# Shaping a minibinder against a DUF86 protein

A lone histidine, with an arginine beside it, marks one end of a site on a DUF86 domain-containing protein from Streptosporangiaceae. The rest of this mostly helical surface mixes hydrophobic, polar and positively charged side chains.

Target sequence: MQREGLYLVDIVEAARKIASYLEGVSPEVWAADSMRRDAVIWQLSIIGEAVGGISEETRDVTPQIPWKLIRGLRNNVVHRYFSVDWKIVHTAATVNVPELERQVRDLLQRAHPDLFKRLEQQESRESIDSSDVGPTDSSPDTDLH

Starting binder, 75 residues: QSALERFIEENFPLAARASPGLSEEKVKERLQVLFTMAIAADDDDDDDDDDDDDDDDLVARISEEVQEYFRSLLQ

Backbone model:
Amino acid sequence: MQREGLYLVDIVEAARKIASYLEGVSPEVWAADSMRRDAVIWQLSIIGEAVGGISEETRDVTPQIPWKLIRGLRNNVVHRYFSVDWKIVHTAATVNVPELERQVRDLLQRAHPDLFKRLEQQESRESIDSSDVGPTDSSPDTDLH
Amino acid sequence: QSALERFIEENFPLAARASPGLSEEKVKERLQVLFTMAIAADDDDDDDDDDDDDDDDLVARISEEVQEYFRSLLQ
């Protein structure tokens, strides 16, 4: 029960990281960037583990969430890493994963509202703290002459 | 006709409705992605009876799952 809410939070956080890693990244850049591919695959592994922890009762009342198809996406990159079609993965990561994030947020808000509030508060702070260039707060007094 | 080609042909109308604004080529790509995900969905399990009695059974099982997904998006 409460552990399931944490799995839902894990899914949302991993999906957000995937979206961040792929923002502005074309399929061609993606195909040539093995470090970015590995980072996305790691997050897909986190999603796959978290999906495996979701109860059948929850799956039964959320038919719009493609739990099985998402597990298939993770399995494709984990079990078939050396033969993966990276264009297929890019499409799934830029289309299906953001859709999953939205649907899981809706579930989290309805079923675990306290966790949802904490997640949104944390995301708000991260957006501010991770402003694109925050050189001012990490160097309290840089003599920049 | 391969199982993927039959899956795309049978499910294209529903997928196009669930994918407003996408070109025909992009709708087919979306279907190819979903077929790939659906095939891999059972890789964790030890059951190796896969199913391939024939391509009709494979296409029917994957279509059922993908159609349920698309219909839920349209609702």

Every structure and binding effect here is a computed estimate that experiments would have to confirm. Each mutant is compared with its parent, the best design so far. Residues belong to the binder unless assigned to the target.

## 1. Leu34→Ile + Leu73→Ile

Please excuse the basic question, but what does Leu34→Ile + Leu73→Ile do to affinity?

Prediction: It reduces it, so the parent stays. Leu34 grazes target Leu69 and Asn96, while Ile34 settles against that leucine. However, Ile73 gives up its predecessor's contact with target Glu99. Packing against target Ile70 and Ile88 also thins, and a hydrogen bond to target Arg71 disappears. Either swap could be responsible.

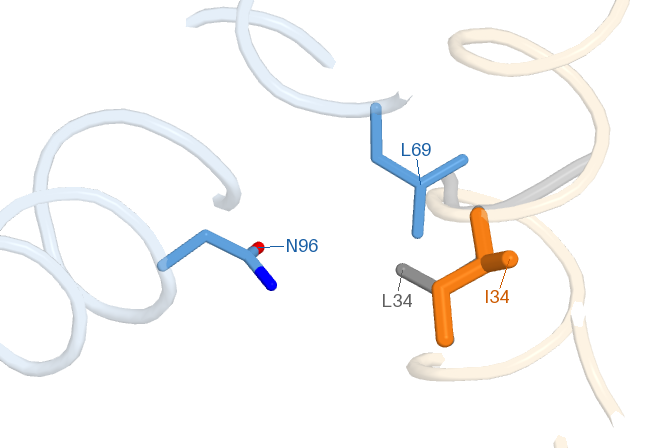
Leu34→Ile, with the old side chain gray, the new one orange, and target Leu69 and Asn96 blue. Here and below, any dashes link polar atoms that lie close in one sampled model; the text counts only contacts that most of the models share.

## 2. Glu29→Asp + Ala40→Val + Asp42→Tyr + Ser72→Ile

Which way does affinity move with these four swaps?

Prediction: Sharply downward, and the parent stays. In the parent, Glu29 hydrogen-bonds to target Thr91, Asp42 pairs with target Lys68, and Ser72 touches target Gln64. Ala40 nestles against target Gly72, Asn75 and Asn76, where a branched valine may not fit. The mutant cannot be placed reliably, so crowding is only a guess.

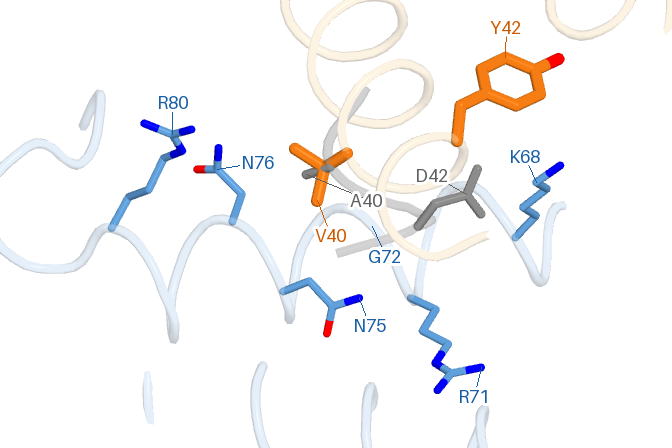
Ala40→Val + Asp42→Tyr beside target Lys68, Gly72, Asn75 and Asn76.

## 3. Ser72→His

Is binding worse or better with Ser72→His?

Prediction: Better, and this becomes the parent. Ser72, on the binder's third helix, touches only target Gln64, whereas histidine also reaches target Pro63. Its compact, polar ring plausibly covers more of this loop, outweighing a lost hydrogen bond between the Ala41 backbone and target Arg71.

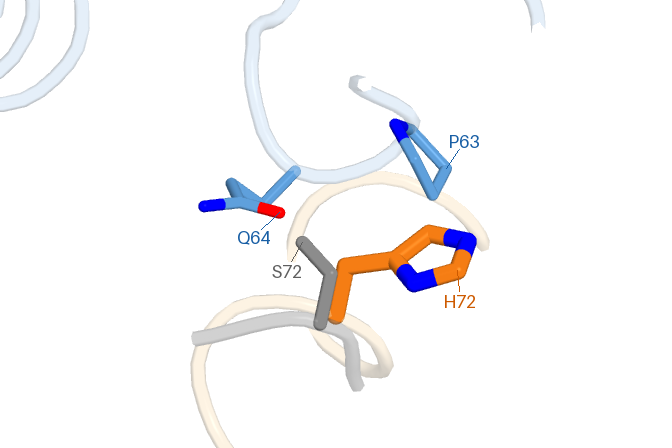
Ser72→His beside target Pro63 and Gln64.

## 4. Gln32→His + Ala40→Gly

For Gln32→His + Ala40→Gly, what is the direction of any change in binding?

Prediction: Upward; binding improves, and both swaps carry forward. On the second helix, His32 rests on target Ile88 as glutamine does. Gly40 sheds alanine's packing but keeps the backbone hydrogen bond to target Asn75, and Thr36 gains one to target Asn76. Removing a methyl may let the helix sit closer, although neither swap is tested alone. The gain comes despite lost salt bridges from Arg30 to target Glu99 and from Asp42 to target Lys68.

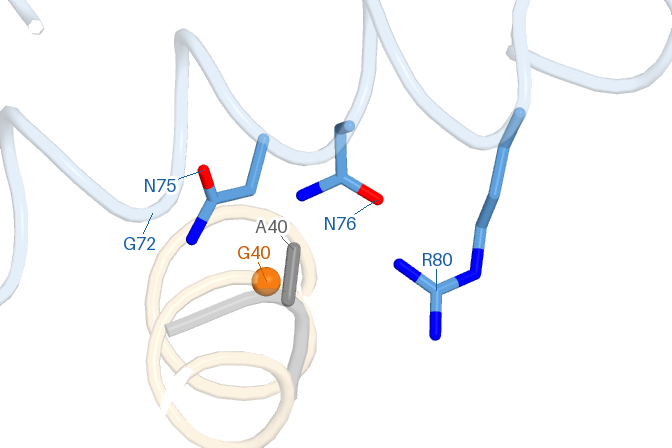
Ala40→Gly beside target Gly72, Asn75, Asn76 and Arg80.

## 5. Leu34→Ile + Glu65→Trp

Would you keep Leu34→Ile + Glu65→Trp or drop it?

Prediction: Drop it; binding suffers badly. Glu65, on the third helix, lies against target Lys68 and Leu69 and forms a salt bridge with the lysine. Tryptophan still touches that lysine but cannot pair with its charge, a likely cost. Ile34 leans on target Leu69, but positions 65 and 69 both let go of it.

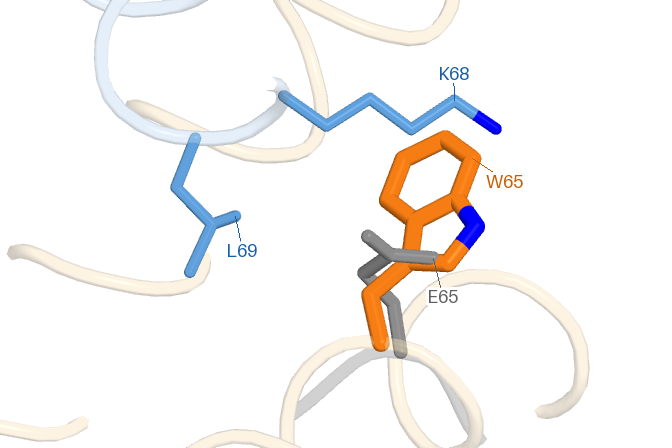
Glu65→Trp beside target Lys68 and Leu69.

## 6. Ile39→Val + Gly40→Ala + Ala41→Leu + Tyr69→Val

What do these four swaps do to affinity?

Prediction: They reduce it greatly, so the parent stays. In the parent, Ile39 skims target Arg80, Gly40 and Ala41 meet target Asn75 and Lys68 respectively, and Tyr69 covers target Pro66 and Leu69. The swaps may crowd the second helix while removing useful bulk from the third, but no dependable complex emerges to check this.

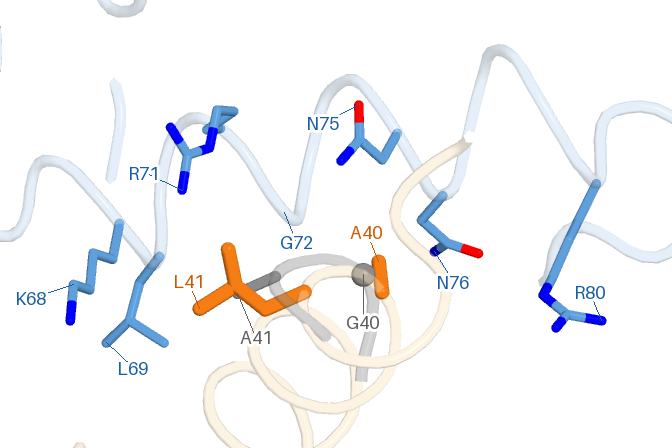
Gly40→Ala + Ala41→Leu beside target Lys68, Gly72, Asn75 and Asn76.

## 7. Leu34→Ile

Which way does affinity move with Leu34→Ile alone?

Prediction: Downward, and the parent stays. Either side chain merely brushes target Leu69. Elsewhere, Met37 loses target Ile70, and Tyr69 trades target Leu69 for target Gln64. Branching nearer the backbone may disturb neighbouring packing. The milder loss here suggests that Trp65 adds damage of its own in mutant 5.

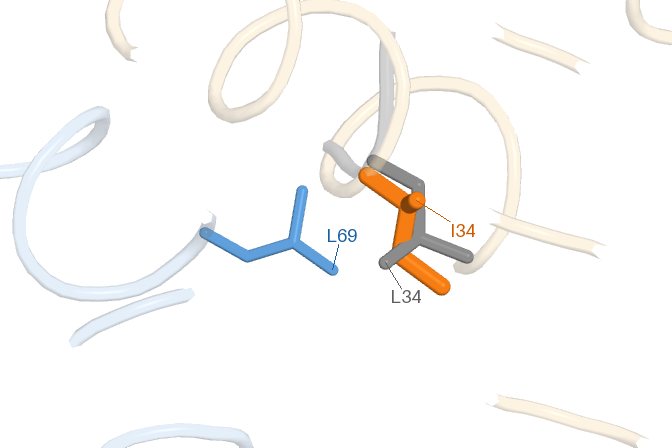
Leu34→Ile beside target Leu69.

## 8. Gly21→Thr + Asp46→Gly

Is binding worse or better with Gly21→Thr + Asp46→Gly?

Prediction: Neither; it is about the same, and the parent stays. Position 21 lies in a loop and position 46 in the second helix. Neither holds a lasting target contact before or after, which probably explains the indifference.

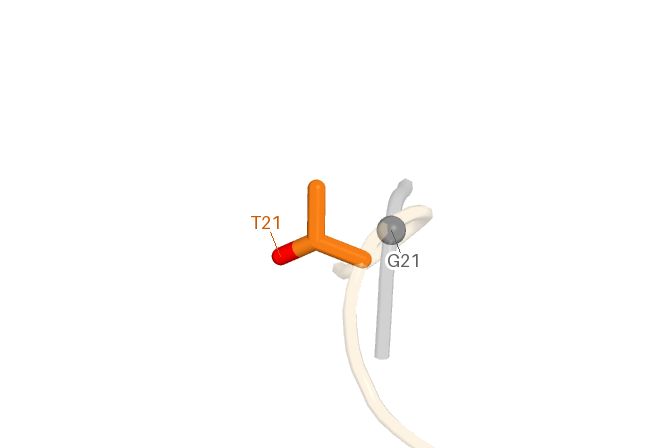
Gly21→Thr, with no target residue near enough to draw.

## 9. Lys28→Arg + Thr36→Leu + Ile39→Val + Asp43→Glu

In which direction, if any, do these four swaps shift binding?

Prediction: No clear change, so the parent stays. Leu36 keeps threonine's contacts and adds packing against target Leu73 and Asn76. Glu43 preserves the salt bridge to target Arg80 and adds a hydrogen bond to target His79. Position 39 remains marginal and position 28 unengaged. A richer set of contacts need not mean better predicted binding.

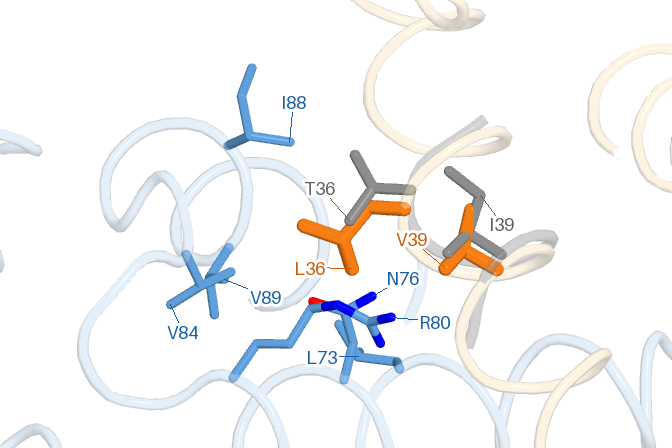
Thr36→Leu + Ile39→Val beside target Leu73, Asn76, Arg80 and Ile88.

## 10. Val33→Ala + Asp44→Glu + Glu65→Ala + His72→Trp

Would you keep this mutant or drop it?

Prediction: Drop it; binding suffers severely. No trustworthy arrangement emerges, so we reason from the parent. Ala33 shrinks a side chain resting on target Ile88, Thr91 and Ala92, and Ala65 removes a charge paired with target Lys68. Glu44 adds length near target Arg71, and Trp72 adds bulk near target Pro63. Any of these could contribute.

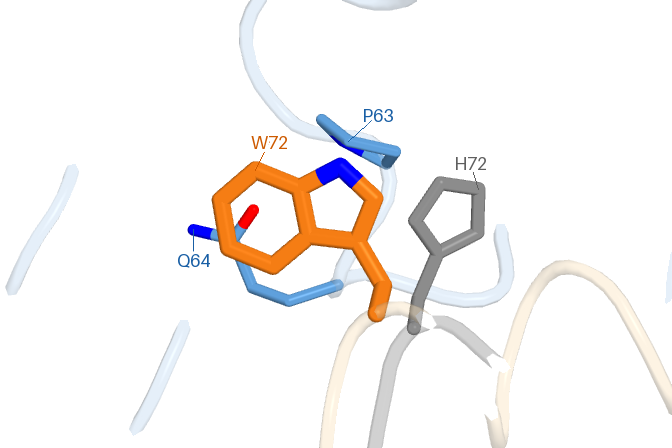
His72→Trp beside target Pro63 and Gln64.

## 11. Thr36→Leu

What does Thr36→Leu do to affinity on its own?

Prediction: It leaves it essentially alone, and the parent stays. Both residues touch target Ile88 and make a backbone hydrogen bond to target Asn76. The longer, greasier leucine also presses against target Leu73 and Asn76. The contacts do not explain why this brings no gain.

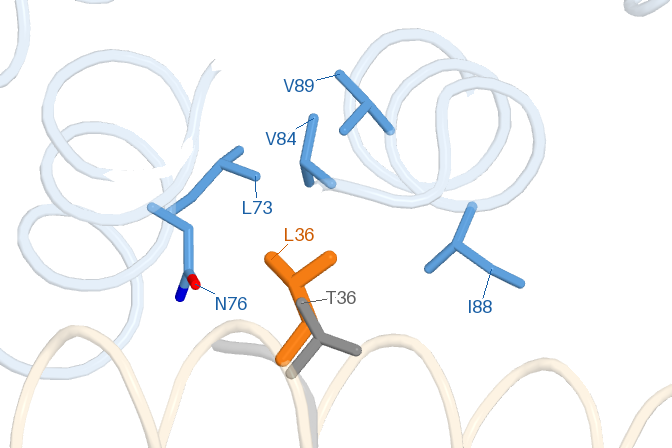
Thr36→Leu beside target Leu73, Asn76, Val84 and Ile88.

## 12. Thr36→Met + Gly40→His + Asp43→Thr + Tyr69→Val

Where does affinity go with these four swaps?

Prediction: Far downward, so the parent stays. His40 adds contacts with target Gly72, Asn76 and Arg80, but Met36 loses target Ile88 and the backbone bond to target Asn76. Neutral Thr43 trades the salt bridge to target Arg80 for a backbone bond to target Asn75, and Val69 scarcely reaches target Pro66 and Leu69. The losses apparently outweigh the gains, even with Asp42 again pairing with target Lys68.

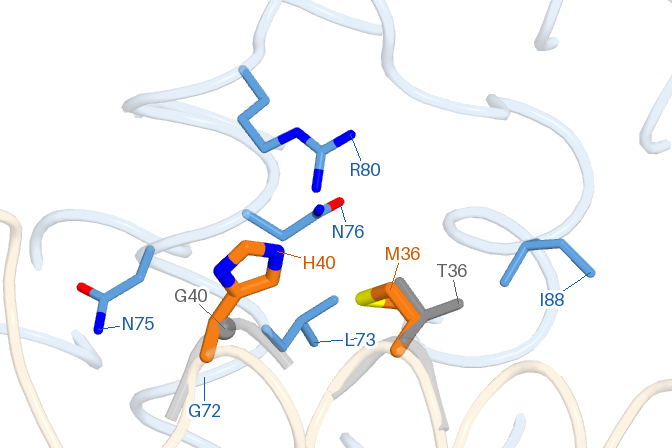
Gly40→His + Thr36→Met beside target Gly72, Asn76, Arg80 and Ile88.

## 13. Glu29→Ser + Asp43→Thr

Is binding worse or better with Glu29→Ser + Asp43→Thr?

Prediction: Worse, and the parent stays. Serine seems too short to keep Glu29's hydrogen bond to target Thr91, and uncharged threonine cannot replace Asp43's salt bridge to target Arg80. These polar links vanish together, so their costs cannot be separated.

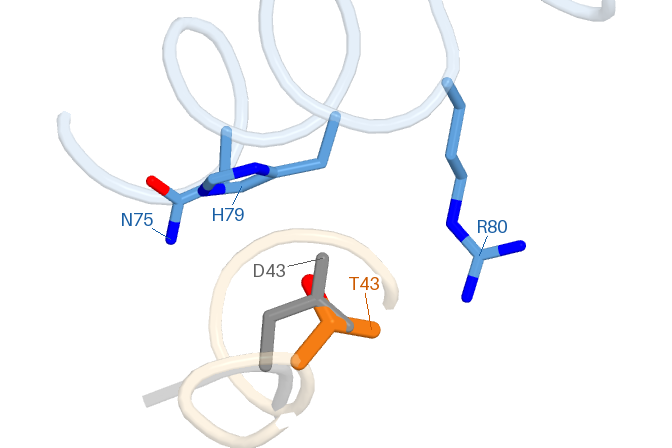
Asp43→Thr beside target Asn75, His79 and Arg80.

## 14. Asp44→Glu + His72→Tyr

For Asp44→Glu + His72→Tyr, what is the direction of any change?

Prediction: Downward; binding deteriorates, and the parent stays. Glu44 keeps aspartate's salt bridge to target Arg71 and hydrogen bond to target Asn75, adding packing against the arginine. Tyr72, like histidine, covers target Pro63 and Gln64. Both side chains are larger, but their contacts leave the decline unexplained.

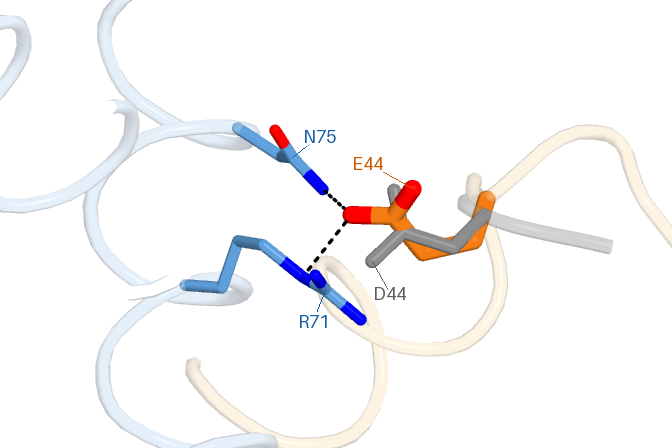
Asp44→Glu beside target Arg71 and Asn75.

## 15. Glu68→Lys

Would you keep Glu68→Lys or drop it?

Prediction: Either way; binding hardly shifts, and the parent stays. Neither side chain at this third-helix position steadily engages the target, which is presumably why reversing its charge is tolerated.

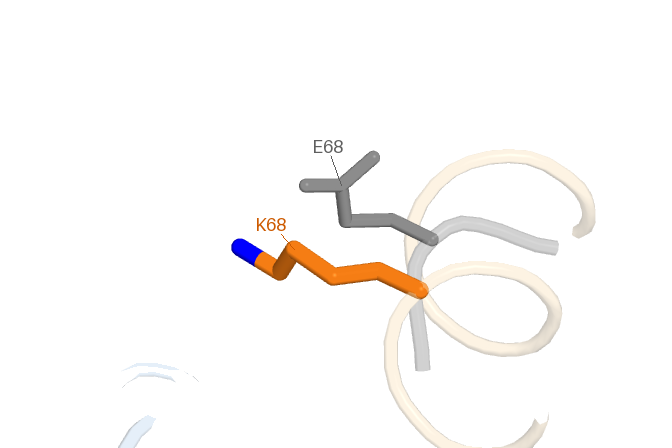
Glu68→Lys, with no target residue near enough to draw.

## 16. Glu29→Leu + Ala38→Phe

What does Glu29→Leu + Ala38→Phe do to affinity?

Prediction: It reduces it greatly, so the parent stays. Leucine's side chain cannot make Glu29's hydrogen bond to target Thr91. Phe38 presses on target Leu69, which alanine only skims, while Met37 shifts from target Ile70 to target Ala92. The missing bond or altered packing may outweigh new contacts from Arg30 and Leu34.

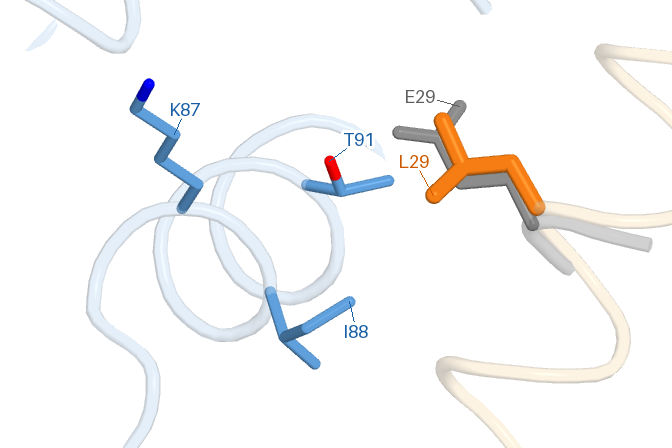
Glu29→Leu beside target Lys87, Ile88 and Thr91.

## 17. Glu29→Thr + Ala38→Arg + Gly40→Asp + Asp44→Phe

Which way does affinity move with this combination?

Prediction: Steeply downward, and the parent stays. The mutant's placement is too uncertain to show contacts. Phe44 cannot supply Asp44's salt bridge to target Arg71, Asp40 may crowd target Asn75, Thr29 may fall short of target Thr91, and Arg38 would bring charge near target Leu69. None can be singled out.

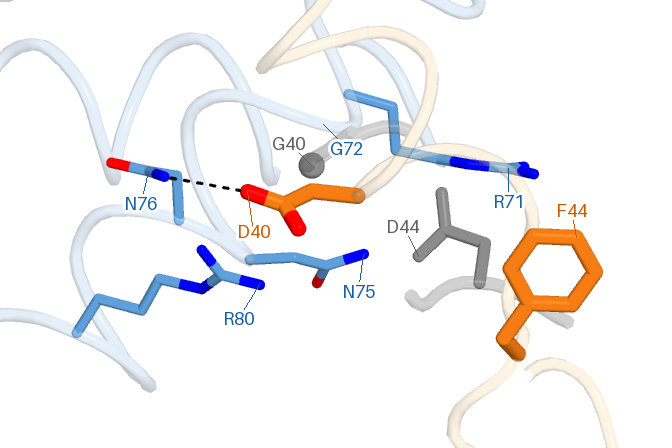
Gly40→Asp + Asp44→Phe beside target Arg71, Gly72, Asn75 and Asn76.

## 18. Phe12→Trp + Thr36→Leu + Ile39→Val + Asp48→Gly

Is binding worse or better with these four swaps?

Prediction: Better, and all four carry forward. Leu36 keeps threonine's contacts and adds packing against target Leu73, Asn76 and Val84. Val39, like isoleucine, stays at the fringe near target Arg80. Positions 12, in the first helix, and 48, in a loop, hold no lasting target contact before or after. Since Leu36 alone is neutral, its companions may help indirectly, perhaps by adjusting the binder's fold.

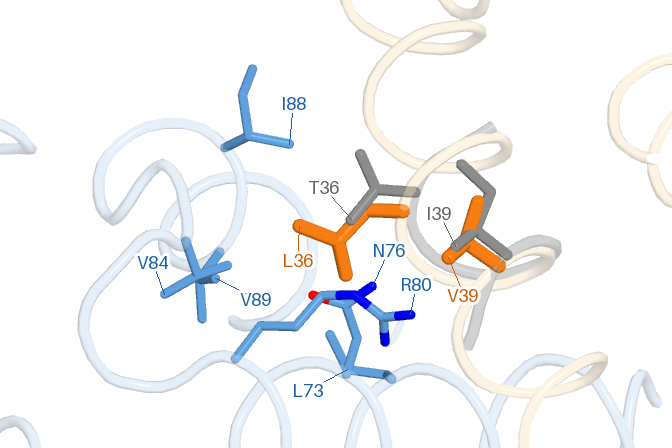
Thr36→Leu + Ile39→Val beside target Leu73, Asn76, Arg80, Val84 and Ile88.

## What this target wants

Mutant 18 is the best design overall and is predicted to bind far better than the start. It carries Phe12→Trp + Gln32→His + Thr36→Leu + Ile39→Val + Ala40→Gly + Asp48→Gly + Ser72→His.

Final sequence: QSALERFIEENWPLAARASPGLSEEKVKERLHVLFLMAVGADDDDDDGDDDDDDDDDLVARISEEVQEYFRHLLQ

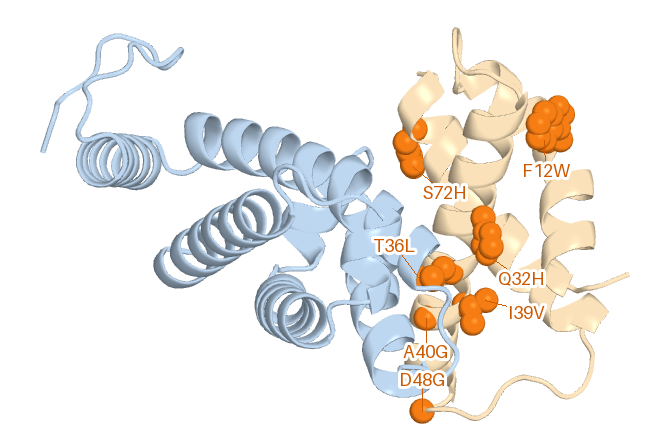
The final complex, with the target pale blue, the binder pale orange and the side chains that differ from the start as orange spheres.

The predictions favor a hydrophobic stripe on the binder's second helix. Val33, Leu36 and Met37 together cover target Leu69, Ile70, Leu73, Val84 and Ile88, with His32 alongside. They also favor glycine at position 40, where the backbone meets target Asn75. Every mutant that enlarges this position fares far worse, though always with other swaps present.

Around the stripe, the favored design offers acidic side chains: Asp43 for target Arg80, Asp44 for target Arg71, Asp45 and Glu65 for target Lys68, and Glu29 for target Thr91. On the third helix, the rings of Tyr69 and His72 meet target Pro66 and Pro63 respectively. Ser72→His is the only predicted gain isolated to a single swap.

The predictions argue against isoleucine at 34 and tryptophan at 65. Less directly, they argue against removing the paired acids, shrinking Val33 or Tyr69, or adding bulk at 38, 41 or 72. They tolerate the swaps tried at 21, 28, 46 and 68, which make no lasting contact with the target.